# Mutations in a minibinder against a DUF6881 domain-containing protein

A tryptophan, accompanied by two phenylalanines, marks the binding site on the target, a DUF6881 domain-containing protein from Gammaproteobacteria. The binder is an 81-residue minibinder. All structures and changes in binding described here come from computation, and none has been measured.

Target sequence: MATYIYSKWHGSPQGSPVEFYSELDNERYEIRKVEVFRDGSYGYADKSNATKSTKLGVVPVPSIEEIAGDPEFDARVITQKQFDEKWQEATSK

Starting binder sequence: RVYRKIVELPYGLIVVLFVKKGKAKLWDIIARANVDISYETEVIEKDGKKYVKFTIYVEDENGNVEVYEVEIEVEDEDEDQ

Predicted complex (target, then binder):
């Protein structure tokens, strides 16, 4: 069963994504990811496809409590539907 | 309490290091093509202070591995606040 999360990086540097939508496997490795940049453009990645600047992480993603425990980040669980809608937005552009 | 450090590594990687309740995690928030990351953690003490040390291994597509050590000072977590 996959877990879906949203993260926001408040201190994201120029040229880096500000929001992340992630599909995680049972061990919290990323299966699919959408990155949202400041200009509203998207990056995305899965095992077979990626935009040029987006790649799946190679380590398990920490818990929501770990990520959101610092004001630098927001993080929350989202639904599969919420993730899939963002995925369709990112991959349709 | 969550301790956090953001580290920019070569190849455009950015990792976030978290320590909470004796657990240490690395998040490769910005991953880049053609590199792999692994890491180890250990608690160390020096000069009467406690740290969590991350040893981060970055492997490029040619099999070259670079090693980075990053320490986060932590407080004793042996009591409720």
């Amino acid at each position: 069963m996959a877990t879906y999360i949203y993260s926001k990086w408040h201190g994201s540097p120029q040229g880096s994504p500000v929001e992340f939508y992630s599909e995680l496997d049972n061990e919290r490795y990323e299966i699919r990811k959408v990155e949202v940049f400041r200009d509203g453009s998207y990056g995305y990645a899965d095992k077979s496809n990626a935009t040029k600047s987006t790649k799946l992480g190679v380590v398990p993603v920490p818990s929501i409590e770990e990520i959101a425990g610092d004001p630098e980040f927001d993080a929350r669980v989202i639904t599969q539907k919420q993730f899939d809608e963002k995925w369709q937005e990112a991959t349709s552009k | 309490r969550v301790y956090r450090k953001i580290v920019e590594l070569p190849y455009g990687l950015i990792v976030v290091l978290f320590v909470k309740k004796g657990k240490a995690k690395l998040w490769d928030i910005i991953a880049r093509a053609n590199v792999d990351i692994s890491y180890e953690t250990e608690v160390i003490e020096k000069d009467g202070k406690k740290y969590v040390k991350f040893t981060i291994y970055v492997e490029d597509e040619n099999g070259n591995v670079e090693v980075y050590e990053v320490e986060i000072e932590v407080e004793d977590e042996d009591e409720d606040q």

The target's Trp9, Phe20 and Phe73 sit on strands and form an aromatic patch. The site also includes a loop running from Ser53 to Pro62 and an acidic stretch containing Glu65, Glu66, Asp70 and Glu72. The starting binder meets this surface mainly through its strands. Each design is made from, and compared with, the current lead, which at first is the starting binder.

Design 1. The mutation is Arg4→Ile, and the direction of predicted binding is upward. On the binder's first strand, Arg4 forms salt bridges with target Asp70 and Glu72 and lies against Phe73. Isoleucine gives up the charge pairing but still touches both acidic residues. Elsewhere, binder Ile6 gains target Phe73 and binder Leu26 and Ile37 gain target Val59, while binder Phe18 loses Phe73. Better nonpolar packing across the sheet may outweigh the salt bridges, which often contribute little when exposed to water. This design becomes the current lead.

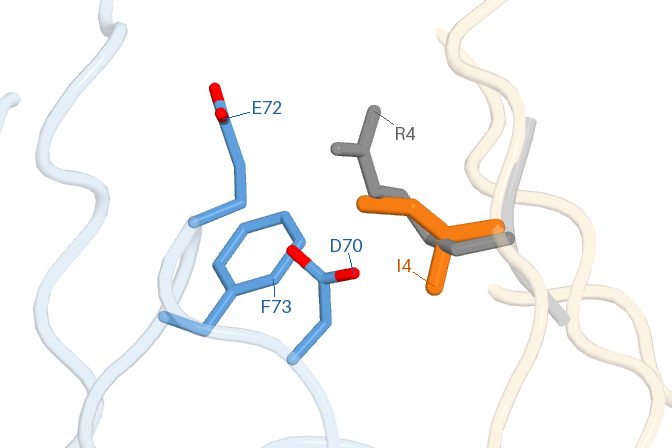
Binder Arg4→Ile beside target Asp70, Glu72 and Phe73, with the old side chain in gray, the new one in orange and target residues in blue. The close-ups each come from a single predicted structure, whose polar contacts are dashed; the description keeps to bonds found in a majority of the models.

Design 2. Owing to Val2→Arg + Val35→Tyr, the modeled complex weakens sharply. Both positions lie in binder loops, where Val2 rests on target Gly69 and Val35 only grazes target Val58. The variant cannot be placed reliably on the target, and these sparse earlier contacts do not explain so large a loss. Neither mutation is kept.

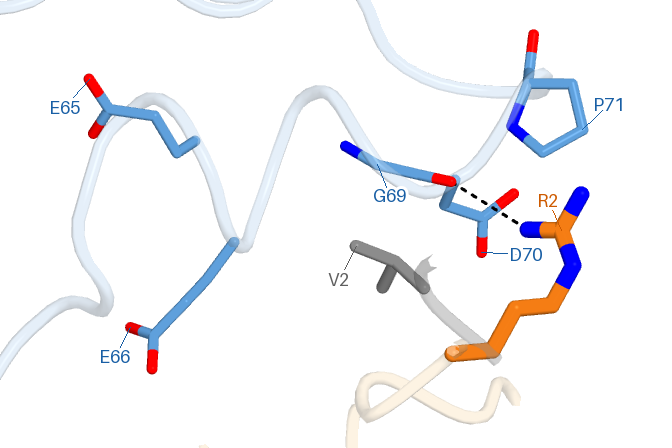
Binder Val2→Arg with target Glu65, Glu66, Gly69, Asp70 and Pro71.

Design 3. Modeled here is Val16→Ile + Lys25→Asn, which appears to impair binding severely. Val16, on the binder's second strand, contacts target Phe73. Lys25, on the third, lies along target Pro62 and forms a salt bridge with Glu66. No dependable binding geometry emerges for the variant. The shorter, neutral asparagine cannot preserve that bridge, and isoleucine could crowd Phe73, but the two effects cannot be separated. The current lead stands.

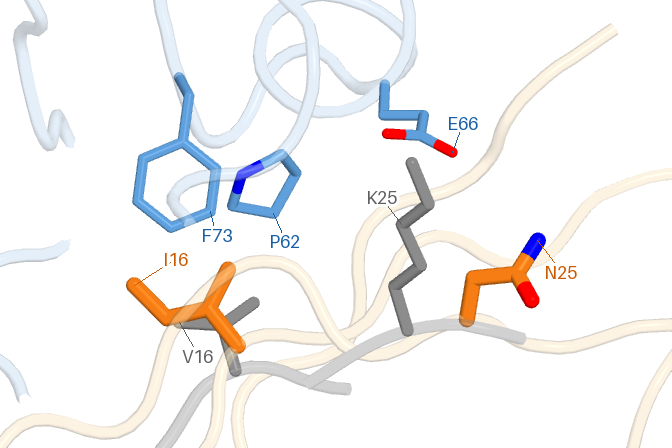
Binder Val16→Ile + Lys25→Asn, overlaid on the earlier design's pose, with target Pro62, Glu66 and Phe73.

Design 4. The binder receives Ile29→Val + Ala33→Arg, and the predicted outcome is a steep decline in binding. Ile29 projects from the third strand onto target Trp9, Phe20 and Phe73, while binder loop residue Ala33 brushes target Lys55. The variant's position on the target is uncertain. Valine may underfill the aromatic patch, and arginine may bring unwelcome bulk and positive charge near the lysine. Both mutations are dropped.

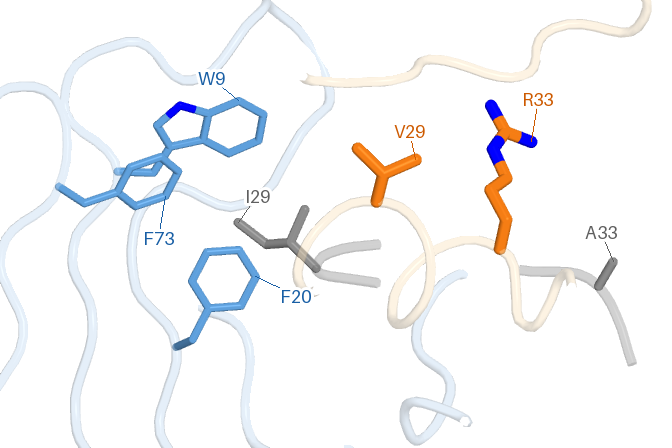
Binder Ile29→Val + Ala33→Arg with target Trp9, Phe20 and Phe73.

Design 5. Ile29→Gly + Arg32→Ala pushes computed binding far downward. Glycine removes the side chain that meets target Trp9, Phe20 and Phe73, and it is also a poor strand former. Binder Arg32, in a loop, has only marginal contact with target Gly15, Ser53 and Lys55. Position 29 is therefore the likelier cause, although the mutations are not isolated and the variant has no credible bound arrangement to inspect. The current lead is unchanged.

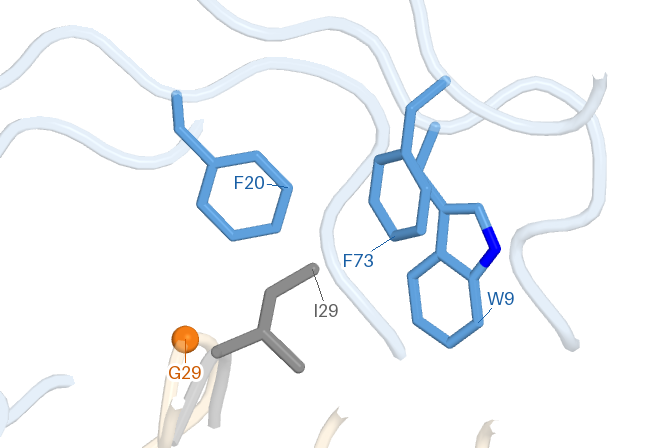
Binder Ile29→Gly with target Trp9, Phe20 and Phe73.

Design 6. Variant Ala33→Leu behaves in the prediction as a badly compromised binder. The alanine scarcely reaches target Lys55, yet replacing it alone leaves no well-defined complex. Its contacts do not account for this. One possibility is that the binder loop has room for only a small side chain here. Ala33 is retained.

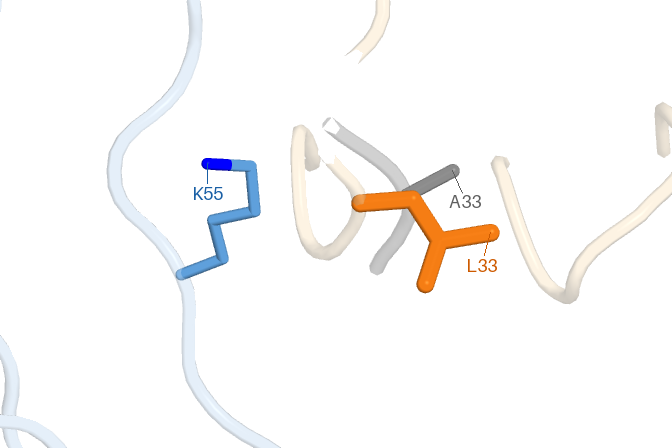
Binder Ala33→Leu, overlaid on the earlier design's pose, with target Lys55.

Design 7. For Lys25→Asn + Asp28→Tyr, the direction of predicted binding is steeply downward. Asp28, on the binder's third strand, fits against target Gly57 and Val59 and hydrogen-bonds to the backbone of Val58. A tyrosine ring may be too large for so close an approach, and asparagine again removes the charge that pairs with target Glu66. The variant's placement is unreliable. Lys25→Asn is shared with design 3, which casts suspicion on it without isolating it. Neither mutation is carried forward.

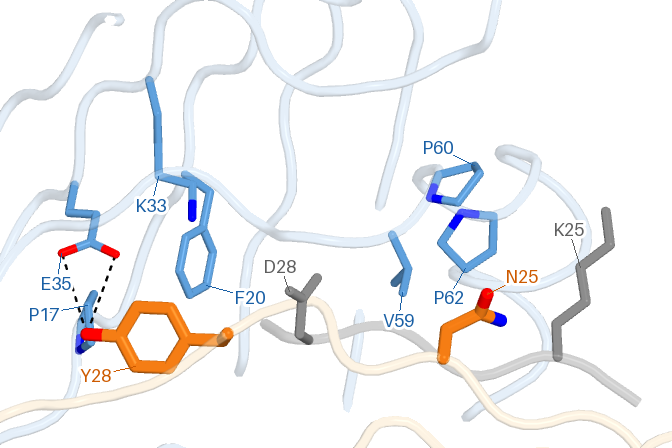
Binder Lys25→Asn + Asp28→Tyr with target Pro17, Phe20, Lys33, Glu35, Val59, Pro60 and Pro62.

Design 8. With Asp28→Asn + Ile30→Arg, the complex is expected to weaken greatly. Asn28 keeps the hydrogen bond to target Val58 and the contact with Gly57, but loses Val59. Further along the binder's third strand, Ile30 covers target Trp9, Pro17 and Phe20. Arginine retains Pro17 and leaves the aromatic rings, instead forming a salt bridge with target Glu35 and a hydrogen bond to the Ser53 backbone. The new polar contacts apparently do not repay the lost packing, and the pair is discarded.

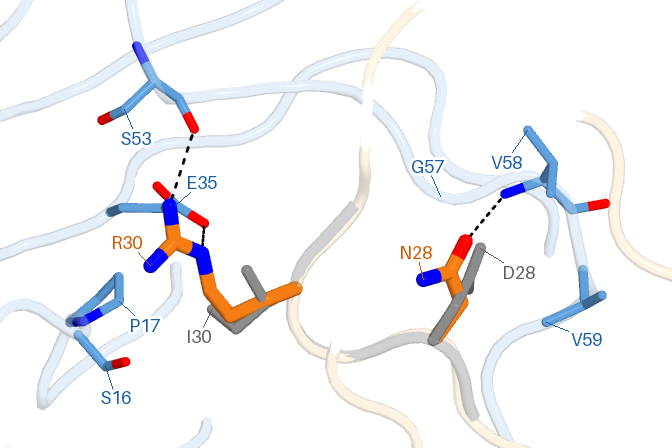
Binder Asp28→Asn + Ile30→Arg with target Pro17, Glu35, Ser53, Gly57, Val58 and Val59.

Design 9. This case models Trp27→Gln + Ile29→Trp, which appears to impair binding heavily. Binder Trp27, on the third strand, spans target Val61, Pro62, Ile67 and Phe73. The mutations put a polar amide on that hydrophobic surface and a bulky ring where Ile29 meets the aromatic patch. No trustworthy complex results, plausibly because one position is underfilled and the other overfilled. The current lead remains.

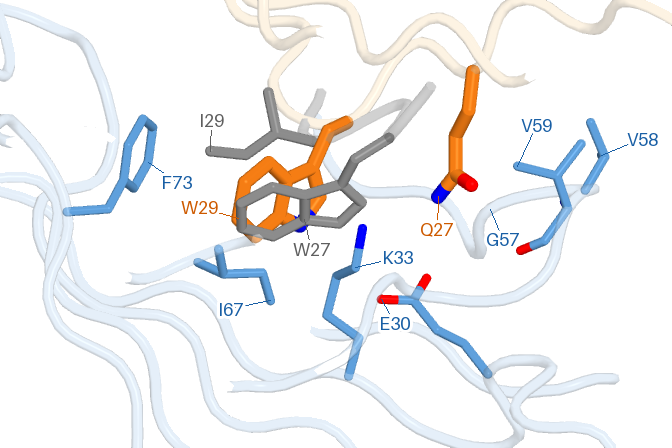
Binder Trp27→Gln + Ile29→Trp with target Glu30, Lys33, Gly57, Val58, Val59, Ile67 and Phe73.

Design 10. A single change is made, Trp27→Leu, and the outcome is a large decline in predicted binding. The variant finds no convincing position on the target. Leucine is nonpolar but much smaller than tryptophan, so hydrophobicity alone seems insufficient. The broad indole ring is probably needed to reach from target Val61 and Pro62 across to Ile67 and Phe73. Trp27 stays.

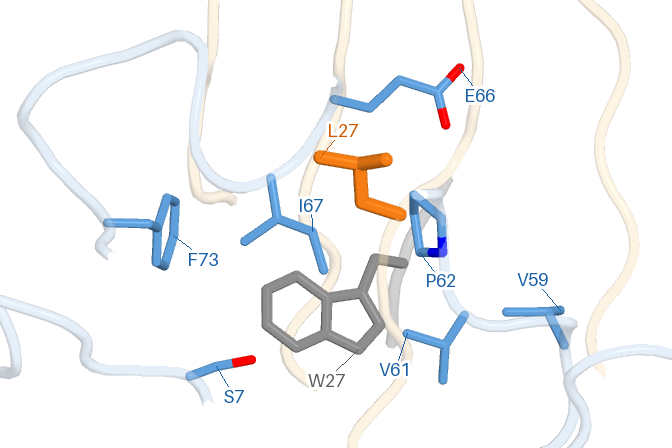
Binder Trp27→Leu, overlaid on the earlier design's pose, with target residues including Val61, Pro62, Ile67 and Phe73.

Design 11. Asp28→Thr + Arg32→Ala + Asp36→Ala pushes modeled binding downward. Thr28 preserves the hydrogen bond to target Val58 but no longer rests against Gly57 or Val59. Binder Ala32 remains at the fringe of target Ser53 and Lys55. On the binder's fourth strand, position 36 loses its faint contact with target Val58, and Ile37 loses Val59. Looser packing along this target loop may explain the decline, suggesting that the hydrogen bond alone is not enough. None of the mutations is kept.

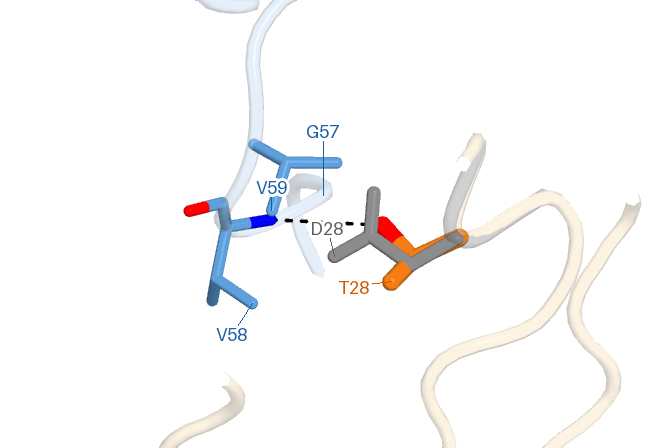
Binder Asp28→Thr with target Gly57, Val58 and Val59.

Design 12. Variant Val2→Arg + Ile29→Met + Ala31→Gln is predicted to behave as an improved binder. Arg2 stays against target Gly69 and adds a hydrogen bond to its backbone. The flexible Met29 keeps contact with target Trp9, Phe20 and Phe73, while its own backbone hydrogen-bonds to target Lys33. In the binder loop, Gln31 retains alanine's contact with target Lys55, adds a main-chain hydrogen bond to that residue's backbone and reaches Leu56. Binder Ile4 and Leu26 lose target Glu72 and Val59, respectively. The gain may come from adding hydrogen bonds while keeping the aromatic patch covered, though no single mutation can be credited. All three enter the current lead.

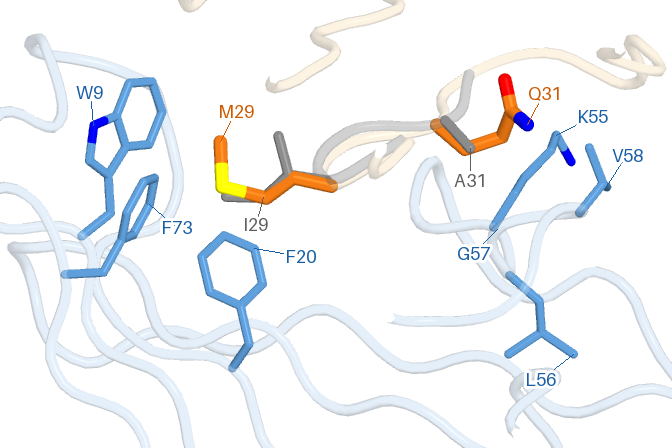
Binder Ile29→Met + Ala31→Gln with target residues including Trp9, Phe20, Lys55, Leu56 and Phe73.

Design 13. With Ile6→Leu + Val16→Trp + Met29→Leu, the direction of computed binding is sharply downward. These binder positions, on the first three strands, all meet target Phe73, and Ile6 and Met29 also meet target Trp9. The variant yields no reliable complex even though every replacement is hydrophobic. Shape probably matters: tryptophan may crowd the patch, and leucine branches differently from either residue it replaces. The design is set aside.

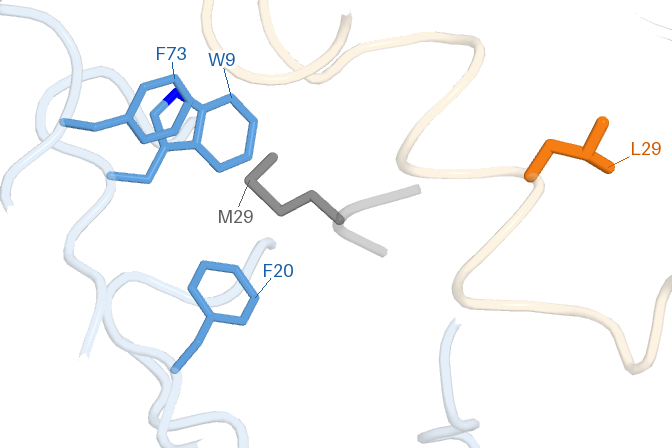
Binder Met29→Leu, overlaid on the earlier design's pose, with target Trp9, Phe20 and Phe73.

Design 14. Owing to Asp28→Glu + Arg32→Pro + Ala33→Asp, the predicted complex weakens severely. In the current lead, binder Arg32 forms a salt bridge with target Glu35 and leans on Ser53. Proline cannot make that bridge and restricts the loop backbone. Glutamate may overshoot the hydrogen bond to target Val58, and aspartate enlarges position 33, as leucine does in design 6. With the bound geometry unresolved, any of these could contribute. The current lead is retained.

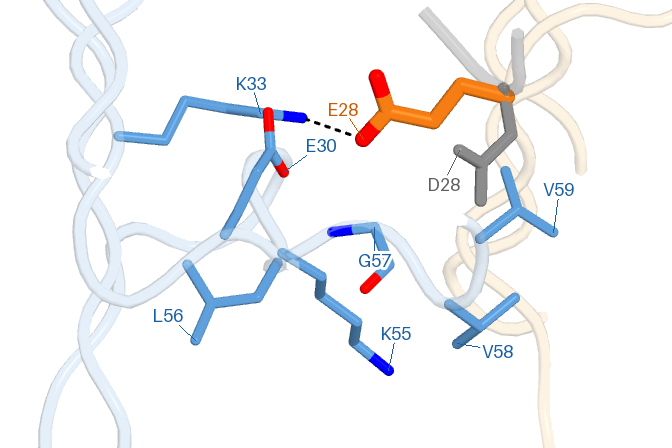
Binder Asp28→Glu with target Glu30, Lys33 and Lys55 through Val59.

Design 15. The modeled change is Phe18→Ile + Val35→Tyr, and it appears to enhance binding. On the binder's second strand, Ile18 touches target Pro62, Glu66 and Ile67 just as phenylalanine does, and Tyr35 still only skims target Val58. The differences arise elsewhere. Binder Arg2 gains a salt bridge with target Glu72 and a hydrogen bond to the Ile67 backbone, and binder Ile4 shifts from target Asp70 to Glu72. Binder Ile6 and Gln31 lose target Glu72 and Leu56, respectively. The binder may settle differently against the acidic stretch, but which mutation is responsible is unclear. Both join the current lead.

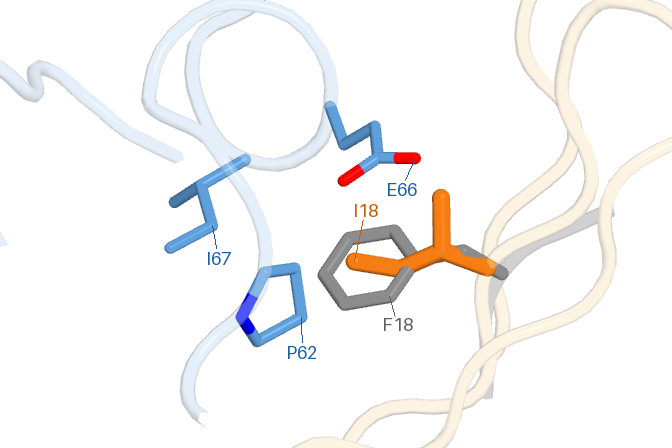
Binder Phe18→Ile with target Pro62, Glu66 and Ile67.

Design 16. The binder receives Lys23→Arg + Gln31→Glu, and the expected outcome is a large decline in binding. Position 23, on the third strand, loses its slight contact with target Glu66. Glu31 gains a salt bridge with target Lys55 but forfeits the backbone-to-backbone hydrogen bond, while the backbone of binder Tyr35 now bonds to that lysine. Binder Arg2 trades its bond to target Ile67 for one to the Glu65 backbone and loses the Glu72 bridge, and binder Ile4 returns from target Glu72 to Asp70. The new charge pair seems not to compensate for this rearrangement. Neither mutation is kept.

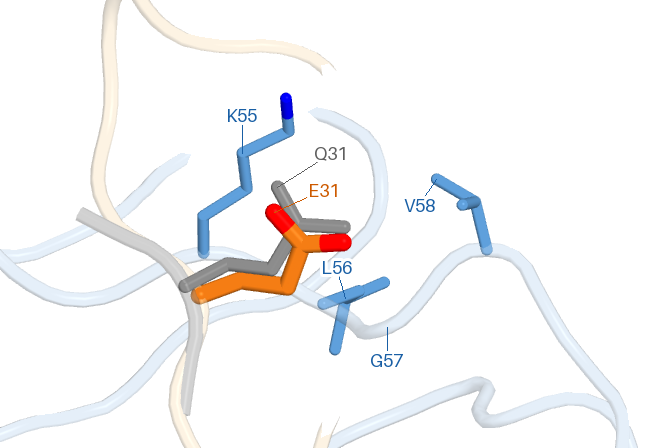
Binder Gln31→Glu with target Lys55, Leu56, Gly57 and Val58.

The best design overall is design 15, which carries Val2→Arg + Arg4→Ile + Phe18→Ile + Ile29→Met + Ala31→Gln + Val35→Tyr. Its interface is modeled with confidence, and its predicted binding is far better than that of the starting binder. It includes both mutations from design 2, so their effect appears to depend on the surrounding sequence.

Final binder sequence: RRYIKIVELPYGLIVVLIVKKGKAKLWDMIQRANYDISYETEVIEKDGKKYVKFTIYVEDENGNVEVYEVEIEVEDEDEDQ

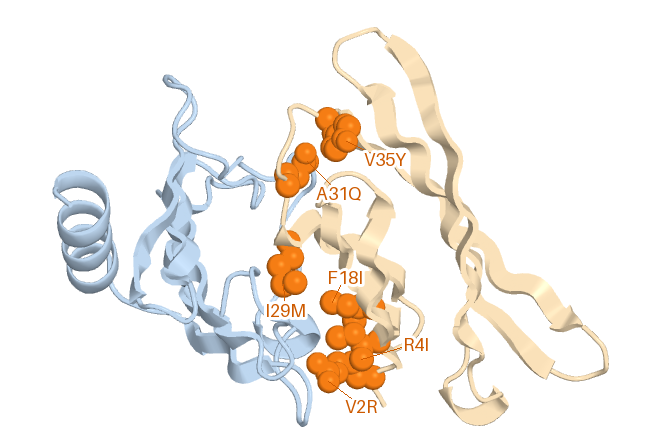
The whole final complex, with the target in pale blue, the binder in pale orange and side chains that differ from the start as orange spheres.

Against this target, the predictions favor a closely fitted hydrophobic sheet centered on the binder's third strand. Position 27 suits a broad aromatic ring spanning target Val61, Pro62, Ile67 and Phe73. Methionine or isoleucine at 29 and isoleucine at 30 cover the aromatic patch, supported by medium-sized aliphatic residues at binder positions 4, 6, 14, 16 and 18.

Around this core, the favored polar residues include binder Asp28, which both packs against and hydrogen-bonds to the target loop at Gly57 to Val59, and Gln31, whose backbone pairs with that of target Lys55. Binder Arg2, Lys25 and Arg32 meet target Glu72, Glu66 and Glu35, respectively. The predictions argue most directly against leucine in place of binder Trp27 or Ala33. Less certainly, because the mutations come in combinations, they disfavor replacing Lys25 or Asp28, enlarging Val16, placing glycine, valine, leucine or tryptophan at 29, and trading core packing or backbone hydrogen bonds for a new salt bridge.